# An antibody Fv against a DUF960 protein

An asparagine on a target loop sits where both antibody chains meet it, beside strands bearing charged and nonpolar side chains. The target is a DUF960 domain-containing protein from Eubacteriales, possibly one domain of it.

Target sequence: MFDRERYLTKGVAKEIEVEMQILLWSLVDNLQPPKDYLQVFELLKLSNGSTRIVHTQEEPEYRSEISVDIEVSKERLKIFIIDSGEYSTMLLSSEY

Starting Fv: VH: EVQLQQSGAELVKPGASVKLSCTASGFTLSFYFLHWVKQRPEQGLEWIGRISLSKGKPKYDPKFQGKATITADTSSNTAYLQLSSLTSEDTAVYYCARMENEFYWGQGTTLTVSS VL: DIVLTQSQKFMSTSVGDRVSVTCKASQNVGEENAWYQQKPGQSPKALIYSASKRASGVPDRFTGSGSGTDFTLTISNVQSEDLAEYFCQQLYGAPLTFGGGTKLEIK

This is the structural model for those sequences.
């Protein structure tokens, strides 16, 4: 799962820097199997100059929180990474 | 197995400088921050600053600008806190810490500034 | 700077009791709150992060609650080993700041 071709939407390309994109993919890659087909990321801009990343999946239930020195343009963004079998896609929750 | 190992106690004279170290083992410090905290018995806990080891860019409490210099060596998984122009106000225990959902604190380094 | 006030500097309780340590932030910090336990001669140990999430290896009798400006650490079924000082922290704004501490004494 998440081991085939990887795509992202124009919305992600516009809103999310490449360094953050790479990190979000790596968080999925480092997740212990089994993995849910839907990976959810909330990116929260903190006033201390860091971004809080909340990573969740529903089944099996998983949650982690980290803070990183990678800028985001908005106060809050919600990102999905979805495995469709033959490929996986990173998209904004607004594009679902 | 995650550990933050700090350098040993220091006894120094006023006006000198000192460089304290904090070595991480059991995890990679890529995108994580390593924080430095000062503790004095009467003053509680004070955040000095943080550094991202992969980017090497420190951020400081303004009160410590010019006093503290935080650096990192990613090849050795080590962060450093340099304190300059030491006074008796710098006598404290200094901690390094990771402050995420996997919290780890070093054992502390006692710095004594005595004339 | 975001000031954290722990209005109770000292608290006294008995084994088996329930005690609550409070922390008030000078401005909204969302859920960016942590709680630490420090025993004499030891490093601080994290108990709670993100206001309500228990750190790894922390007993269930420690619970965190609150958001925004008002945060509470609750210790249920207090044990003799809970003799310590308790600090709140905010991680929202720079500089990161700590409360002044609350010393818990066990009768």
């Amino acid at each position: 799962m998440f081991d085939r071709e990887r795509y992202l939407t124009k919305g992600v390309a516009k809103e999310i820097e490449v360094e953050m994109q790479i990190l979000l993919w790596s968080l999925v890659d480092n997740l212990q199997p089994p993995k849910d087909y839907l990976q959810v990321f909330e990116l929260l801009k903190l006033s201390n100059g860091s971004t809080r990343i909340v990573h969740t999946q529903e089944e099996p239930e998983y949650r982690s929180e980290i803070s990183v020195d990678i800028e985001v343009s908005k106060e809050r963004l919600k990102i999905f990474i979805i495995d469709s079998g033959e490929y996986s896609t990173m998209l904004l929750s607004s594009e679902y | 197995e995650v550990q933050l190992q700090q350098s040993g106690a220091e006894l120094v004279k006023p006006g000198a400088s000192v460089k304290l170290s904090c070595t991480a083992s059991g995890f990679t410090l890529s995108f994580y921050f390593l924080h430095w905290v000062k503790q004095r018995p009467e003053q509680g806990l004070e955040w000095i600053g943080r550094i991202s080891l992969s980017k090497g860019k420190p951020k400081y409490d303004p009160k410590f600008q010019g006093k503290a210099t935080i650096t990192a060596d990613t090849s050795s998984n080590t962060a450093y806190l340099q304190l300059s122009s030491l006074t008796s106000e710098d006598t404290a225990v200094y901690y390094c810490a990771r402050m995420e959902n996997e919290f780890y604190w070093g054992q502390g380094t006692t710095l004594t500034v005595s004339s | 700077d975001i000031v954290l006030t722990q209005s109770q500097k000292f608290m006294s309780t008995s084994v088996g009791d329930r005690v609550s340590v409070t922390c008030k932030a000078s401005q909204n910090v969302g859920e960016e709150n942590a709680w630490y336990q420090q025993k004499p001669g030891q490093s601080p140990k994290a108990l709670i992060y993100s206001a309500s999430k228990r750190a790894s290896g922390v007993p269930d009798r420690f619970t965190g609650s609150g958001s925004g400006t008002d945060f509470t650490l609750t210790i249920s079924n207090v044990q003799s080993e809970d003799l310590a000082e308790y600090f709140c922290q905010q991680l929202y704004g720079a500089p990161l700041t700590f409360g002044g501490g609350t010393k818990l004494e066990i009768k």

All structures and binding outcomes here are computer predictions, not measurements. Numbering runs sequentially along each chain rather than following an antibody scheme. Each variant is built from and compared with the reference, the best design so far.

## The Asn48 loop and neighboring strands

What does heavy-chain Arg50Lys + light-chain Tyr92Met do?

Predicted affinity is far lower, and the model cannot place the Fv reliably. In the reference, Arg50 hydrogen-bonds to target Asn48, including its backbone. Tyr92 lies against target Leu46 and Ser47 and bonds to Asn48 through its own backbone. Lysine keeps the charge but lacks arginine's branched array of donors, while methionine lacks the ring; either could matter.

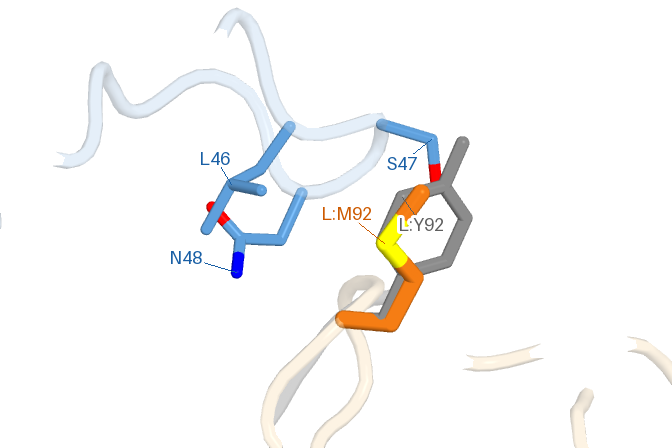
Light-chain Tyr92Met, overlaid on the reference pose near target Leu46, Ser47 and Asn48, with the old side chain gray, the new orange and target residues blue. These views use one predicted model apiece and draw its polar contacts as dashes; the text follows the consensus of the predictions, so the two can differ.

How does heavy-chain Tyr32Met + light-chain Leu96Tyr fare?

The predicted effect is strongly negative. Tyr32 rests on target Ile66, and Leu96 only grazes target Asn48. A larger residue at 96 may crowd that loop, but with no dependable structure for the variant, this remains a guess.

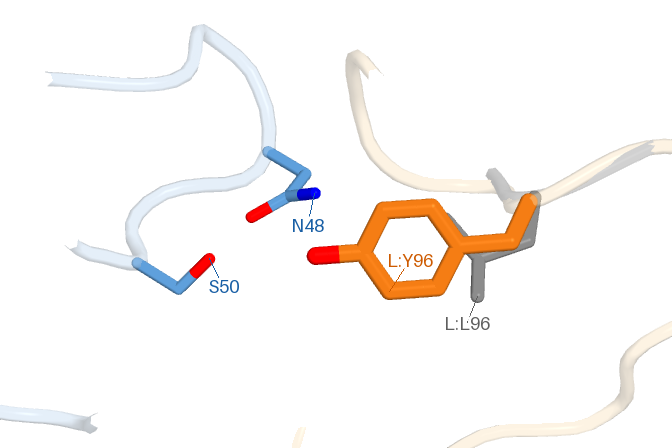
Light-chain Leu96Tyr, overlaid on the reference pose beside target Asn48 and Ser50.

What follows from heavy-chain Arg50Leu + light-chain Leu91Phe?

Predicted affinity is much lower, and the binding mode is unresolved. Leucine cannot supply arginine's side-chain hydrogen bonds to target Asn48. Leu91 bonds to that same asparagine through its backbone, which a bulkier phenylalanine might displace.

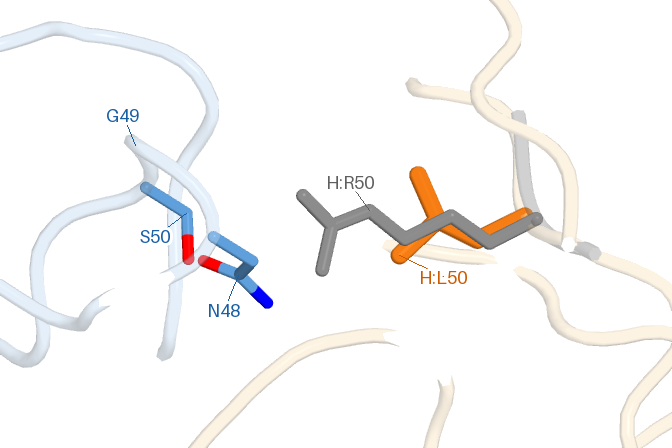
Heavy-chain Arg50Leu near target Asn48, Gly49 and Ser50.

What about heavy-chain Phe33Arg + light-chain Ala94Val?

A large negative effect is predicted, with no trustworthy placement of the Fv. Phe33 spreads across target Ser50, Ser67, Val68 and Asp69, while Ala94 fits against target Asn48. Arginine could in principle pair with Asp69, but probably replaces the flat ring poorly, and valine may crowd the loop.

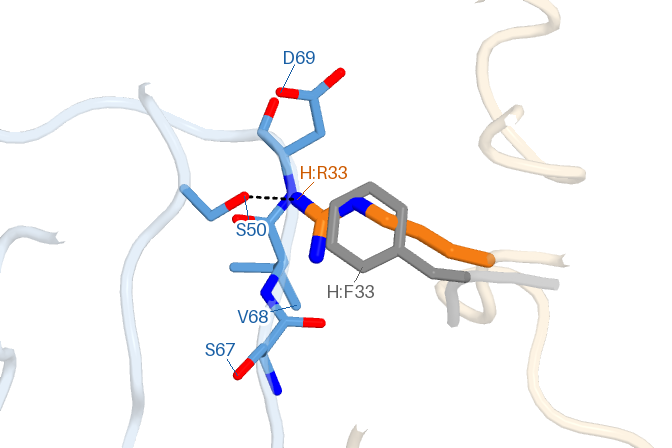
Heavy-chain Phe33Arg with target Ser50, Ser67, Val68 and Asp69.

How does light-chain Glu32Asp + Tyr92Arg compare?

Predicted affinity is far lower, and the complex is uncertain. Glu32 leans on target Leu46 and forms a salt bridge with target Arg52, which the shorter aspartate may struggle to reach. Arginine at 92 also substitutes a flexible, charged side chain for the ring beside Leu46.

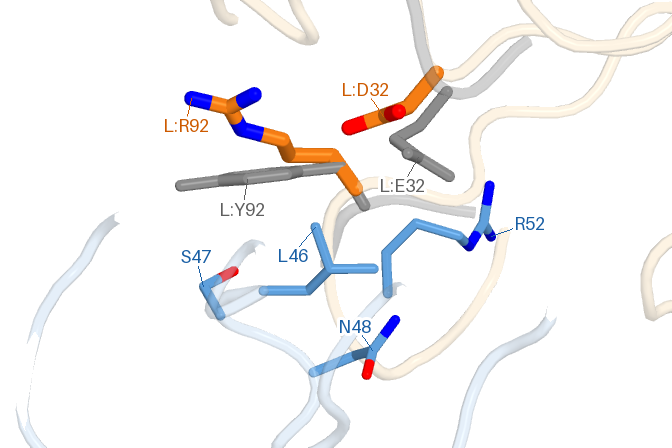
Light-chain Tyr92Arg and Glu32Asp, overlaid on the reference pose with target Leu46, Ser47, Asn48 and Arg52.

What comes of heavy-chain Arg50Ile + light-chain Gly93Phe?

The predicted effect is sharply negative, without a credible docking arrangement. Isoleucine offers target Asn48 no side-chain hydrogen bonds, and phenylalanine adds bulk where Gly93 just brushes target Ser47 and Asn48. The lysine, leucine and isoleucine results together suggest that position 50 favors arginine, although each comes with another change.

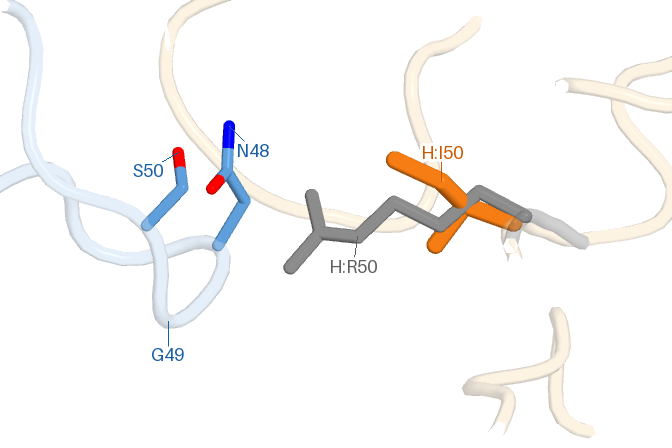
Heavy-chain Arg50Ile, overlaid on the reference pose near target Asn48, Gly49 and Ser50.

## The helix and the Ser64 to Asp69 stretch

What does heavy-chain Phe31Leu + Ser54Arg do?

Predicted affinity is higher, and this variant becomes the reference. Phe31 lies against target Leu23 and Val68, whereas Leu31 has no persistent contact. Ser54 makes no lasting contact either, but Arg54 just reaches target Glu19 and Ile70. Elsewhere, heavy-chain Asn101 gains a hydrogen bond to the backbone of target Glu65. Attraction to Glu19 or better seating along the strand may explain the gain, but neither change can be credited alone.

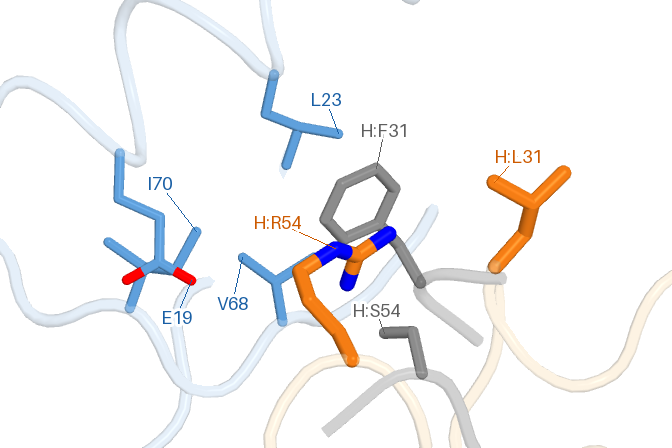
Heavy-chain Phe31Leu and Ser54Arg, with the old binder overlaid on the new pose, near target Glu19, Leu23, Val68 and Ile70.

How does heavy-chain Asn101Gly + light-chain Gly93Ser fare?

Predicted affinity is much lower, and the Fv's position is in doubt. Asn101 hydrogen-bonds to target Ser64 and the Glu65 backbone, and also packs against Glu65. Glycine removes the side chain and may loosen CDR-H3. Serine, meanwhile, could restrict the shape of CDR-L3 beside target Ser47 and Asn48.

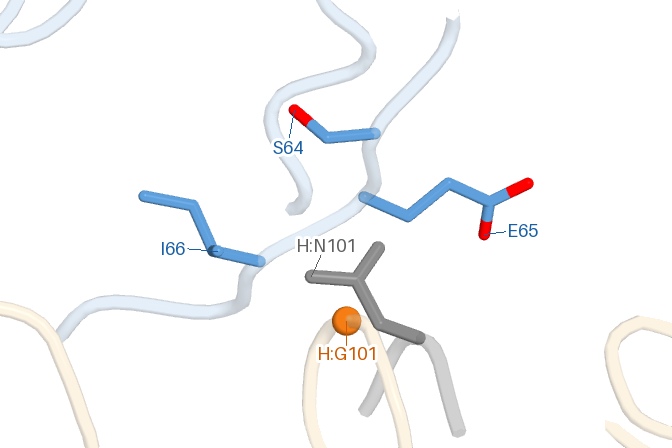
Heavy-chain Asn101Gly beside target Ser64, Glu65 and Ile66.

What happens with heavy-chain Ser52Asp + light-chain Ala94Asp?

The predicted effect is strongly negative. Ser52 only skims target Asp69; Asp52 presses against it and bonds to its backbone, bringing two negative charges together. Asp94 keeps alanine's packing on target Asn48 and adds a hydrogen bond.

Within the heavy chain, Arg50 abandons its Asn48 bonds for a salt bridge with Asp69, Lys55 loses its bond to the Asp69 backbone, and Arg54 gains contacts with target Ser67 and Val68. The new contacts apparently cannot offset the repulsion and the disrupted network.

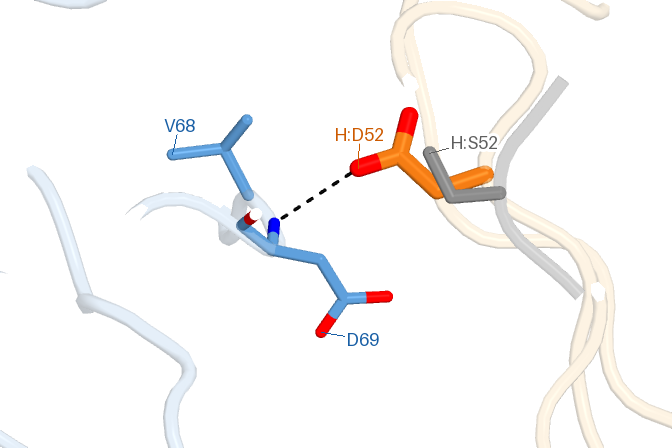
Heavy-chain Ser52Asp next to target Val68 and Asp69.

## Around Arg63 and Arg52

What is the effect of heavy-chain Leu31Met + light-chain Lys53Arg?

It is predicted to be positive, and both changes carry into the new reference. Neither leucine nor methionine at 31 holds a contact with the target. Arg53, like lysine, lies against target Arg63 despite their shared charge. Arginines can stack their flat ends, which might help, but the unchanged contacts leave the gain unexplained.

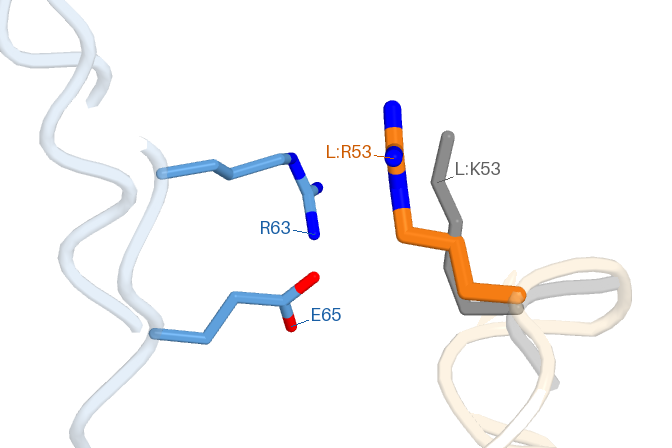
Light-chain Lys53Arg near target Arg63 and Glu65.

How does heavy-chain Tyr32Phe + light-chain Leu91Glu compare?

Predicted affinity is lower. Phe32 packs against target Ile66, which Tyr32 only grazes in this reference. Glu91 keeps the backbone bond to target Asn48 and adds a salt bridge with target Arg52. However, backbone hydrogen bonds disappear between heavy-chain Asn101 and target Glu65, and between light-chain Tyr92 and target Ser47, perhaps outweighing the additions.

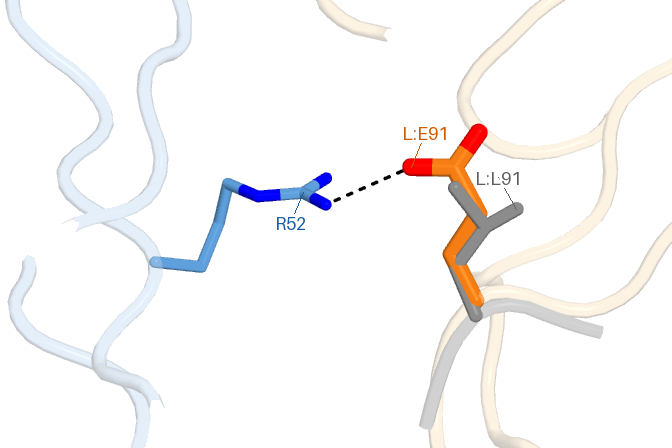
Light-chain Leu91Glu and target Arg52.

What about heavy-chain Ser30Thr + light-chain Leu91Glu?

The predicted effect is negative. Position 30 stays out of regular contact, and Glu91 again pairs with target Arg52 while bonding to Asn48. Heavy-chain Tyr32 settles onto target Ile66, but heavy-chain Lys59 leaves Asn48. The mildness of the threonine change points toward Glu91, whose charge may cost more to remove from water than the salt bridge repays.

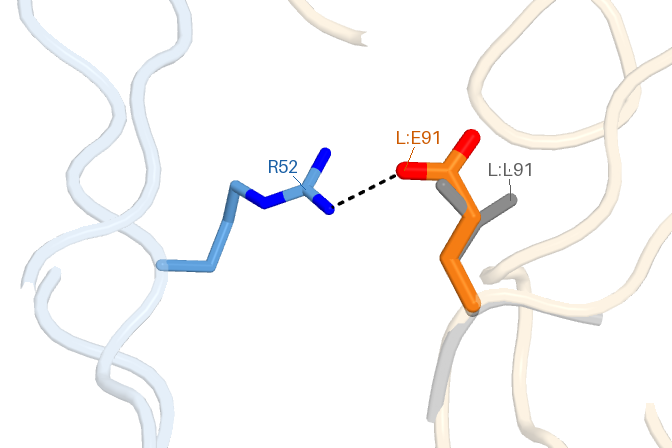
Light-chain Leu91Glu beside target Arg52.

## The CDR3 loops and the Glu65 strand

What does heavy-chain Asn101Gly + light-chain Tyr92Arg do?

Predicted affinity is far lower, with no convincing model of the complex. Asn101 packs on target Ser64 and Glu65 and bonds to the Glu65 backbone. Tyr92 covers target Leu46 and Ser47, with backbone bonds to Ser47 and Asn48. Any residue here retains a backbone, but these side chains may be what holds it in position.

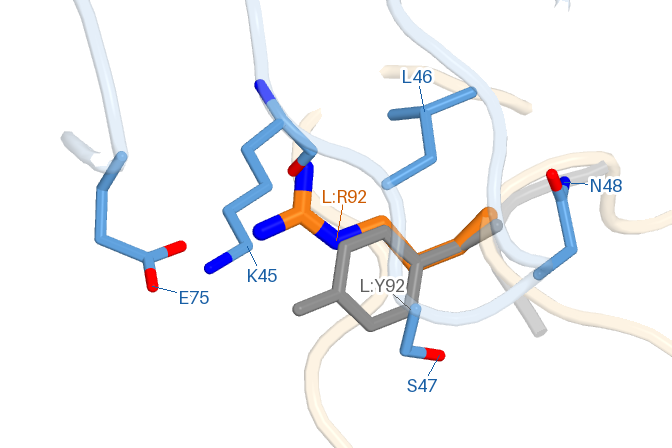
Light-chain Tyr92Arg, overlaid on the reference pose with target Lys45, Leu46, Ser47, Asn48 and Glu75.

What follows from heavy-chain Glu100Thr + light-chain Leu91Glu?

A negative effect is predicted. Glu100 lies along target Ile66 and Ser67 and bonds to the Ser67 backbone; the shorter threonine instead touches target Arg52 and Glu65. Glu91 again keeps its Asn48 bond and bridges to Arg52.

In the heavy chain, Tyr32 and Arg54 gain packing on target Ile66 and Glu19 respectively, but Lys59 leaves Asn48 and Asn101 loses its bonds to the Glu65 backbone. A weaker hold on the strand plausibly contributes.

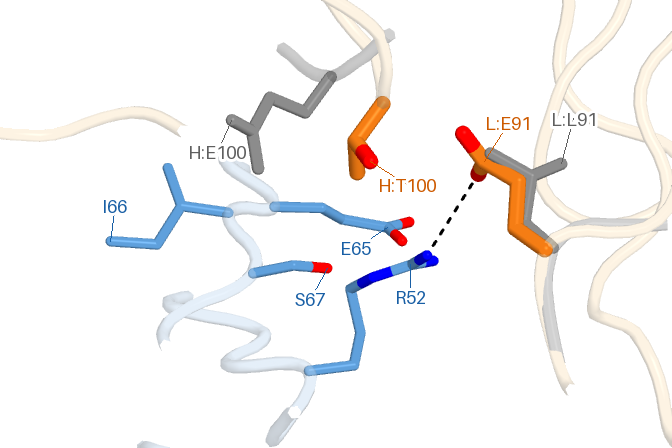
Heavy-chain Glu100Thr and light-chain Leu91Glu with target Arg52, Glu65, Ile66 and Ser67.

How does light-chain Tyr49Ile + Ser50Arg fare?

Predicted affinity is much lower, and the Fv finds no reliable orientation. Framework residue Tyr49 rests on target Glu65, while Ser50 hydrogen-bonds to it. Arginine might seem a good partner for that glutamate, but it is far larger than serine and would sit near target Arg52 and Arg63. Crowding, repulsion or loss of the ring could each contribute.

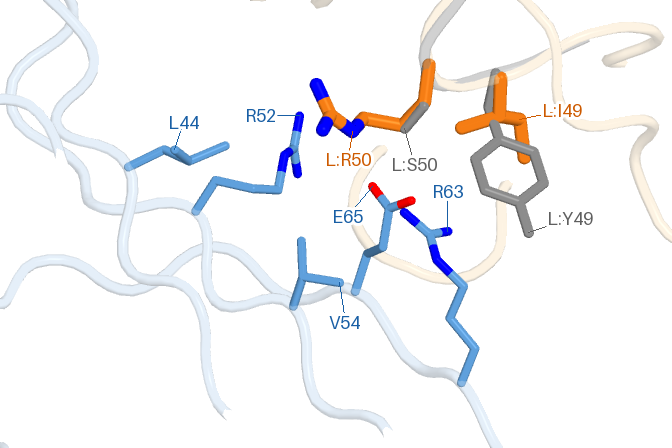
Light-chain Ser50Arg and Tyr49Ile, overlaid on the reference pose with target Leu44, Arg52, Val54, Arg63 and Glu65.

What happens with heavy-chain Glu100Thr + light-chain Glu31Ile?

The predicted effect is strongly negative, and the Fv shifts on the target. Thr100 still touches target Ser67 but trades the backbone bond there for a bond to Asp69. Ile31 packs on target Arg52, where Glu31 has no stable contact.

Heavy-chain Phe33 slides off target Ser67 and Val68 toward Gly49 and bonds to Asp69 through its backbone. Heavy-chain Arg50 loses a bond to target Asn48 and pairs with Glu71. Both Thr100 variants lose the Ser67 backbone bond, suggesting that glutamate's reach helps align the interface.

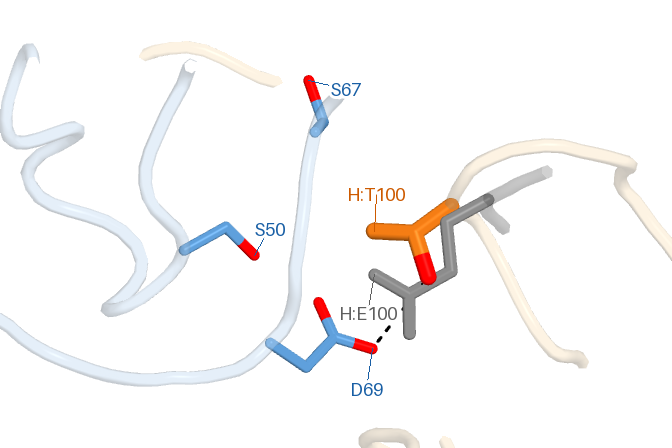
Heavy-chain Glu100Thr, with the old binder overlaid on the new pose, near target Ser50, Ser67 and Asp69.

## What this target wants from a binder

The best design carries heavy-chain Phe31Met + Ser54Arg and light-chain Lys53Arg. Its predicted affinity is far higher than that of the starting Fv, and its interface is modelled with confidence.

Best design: VH: EVQLQQSGAELVKPGASVKLSCTASGFTLSMYFLHWVKQRPEQGLEWIGRISLRKGKPKYDPKFQGKATITADTSSNTAYLQLSSLTSEDTAVYYCARMENEFYWGQGTTLTVSS VL: DIVLTQSQKFMSTSVGDRVSVTCKASQNVGEENAWYQQKPGQSPKALIYSASRRASGVPDRFTGSGSGTDFTLTISNVQSEDLAEYFCQQLYGAPLTFGGGTKLEIK

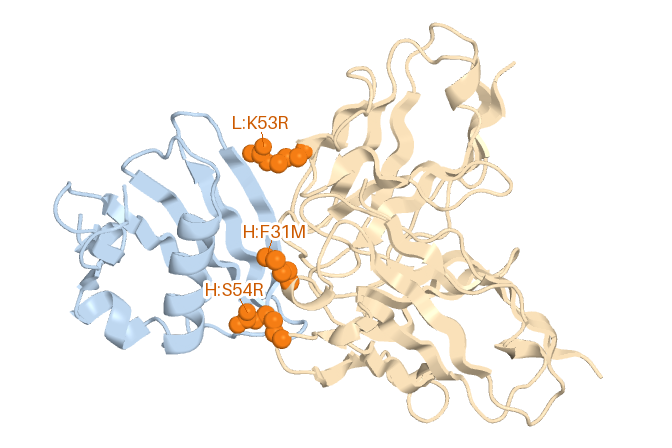
The whole final complex, with the target pale blue, the binder pale orange and side chains that differ from the start as orange spheres.

Because the changes come in pairs, individual preferences are inferences. Around target Asn48, the predictions favor arginine's hydrogen-bond donors at heavy-chain 50, and light-chain Leu91, aromatic Tyr92 and small residues at 93 and 94.

Along target Ser64 to Asp69, they favor a ring at heavy-chain 33, polar Glu100 and Asn101 bonding to the target backbone, and a small, neutral Ser52. Heavy-chain Lys55 supplies a positive partner for target Glu19. In the light chain, Glu32 pairs with target Arg52, while Tyr49 and compact Ser50 meet Glu65.

The room for improvement appears at the rim, with a nonaromatic residue at heavy-chain 31 and arginines at heavy-chain 54 and light-chain 53. The predictions argue against added bulk around target Asn48, an acid facing target Asp69, glutamate at light-chain 91, and new contacts gained at the expense of the existing backbone hydrogen bonds.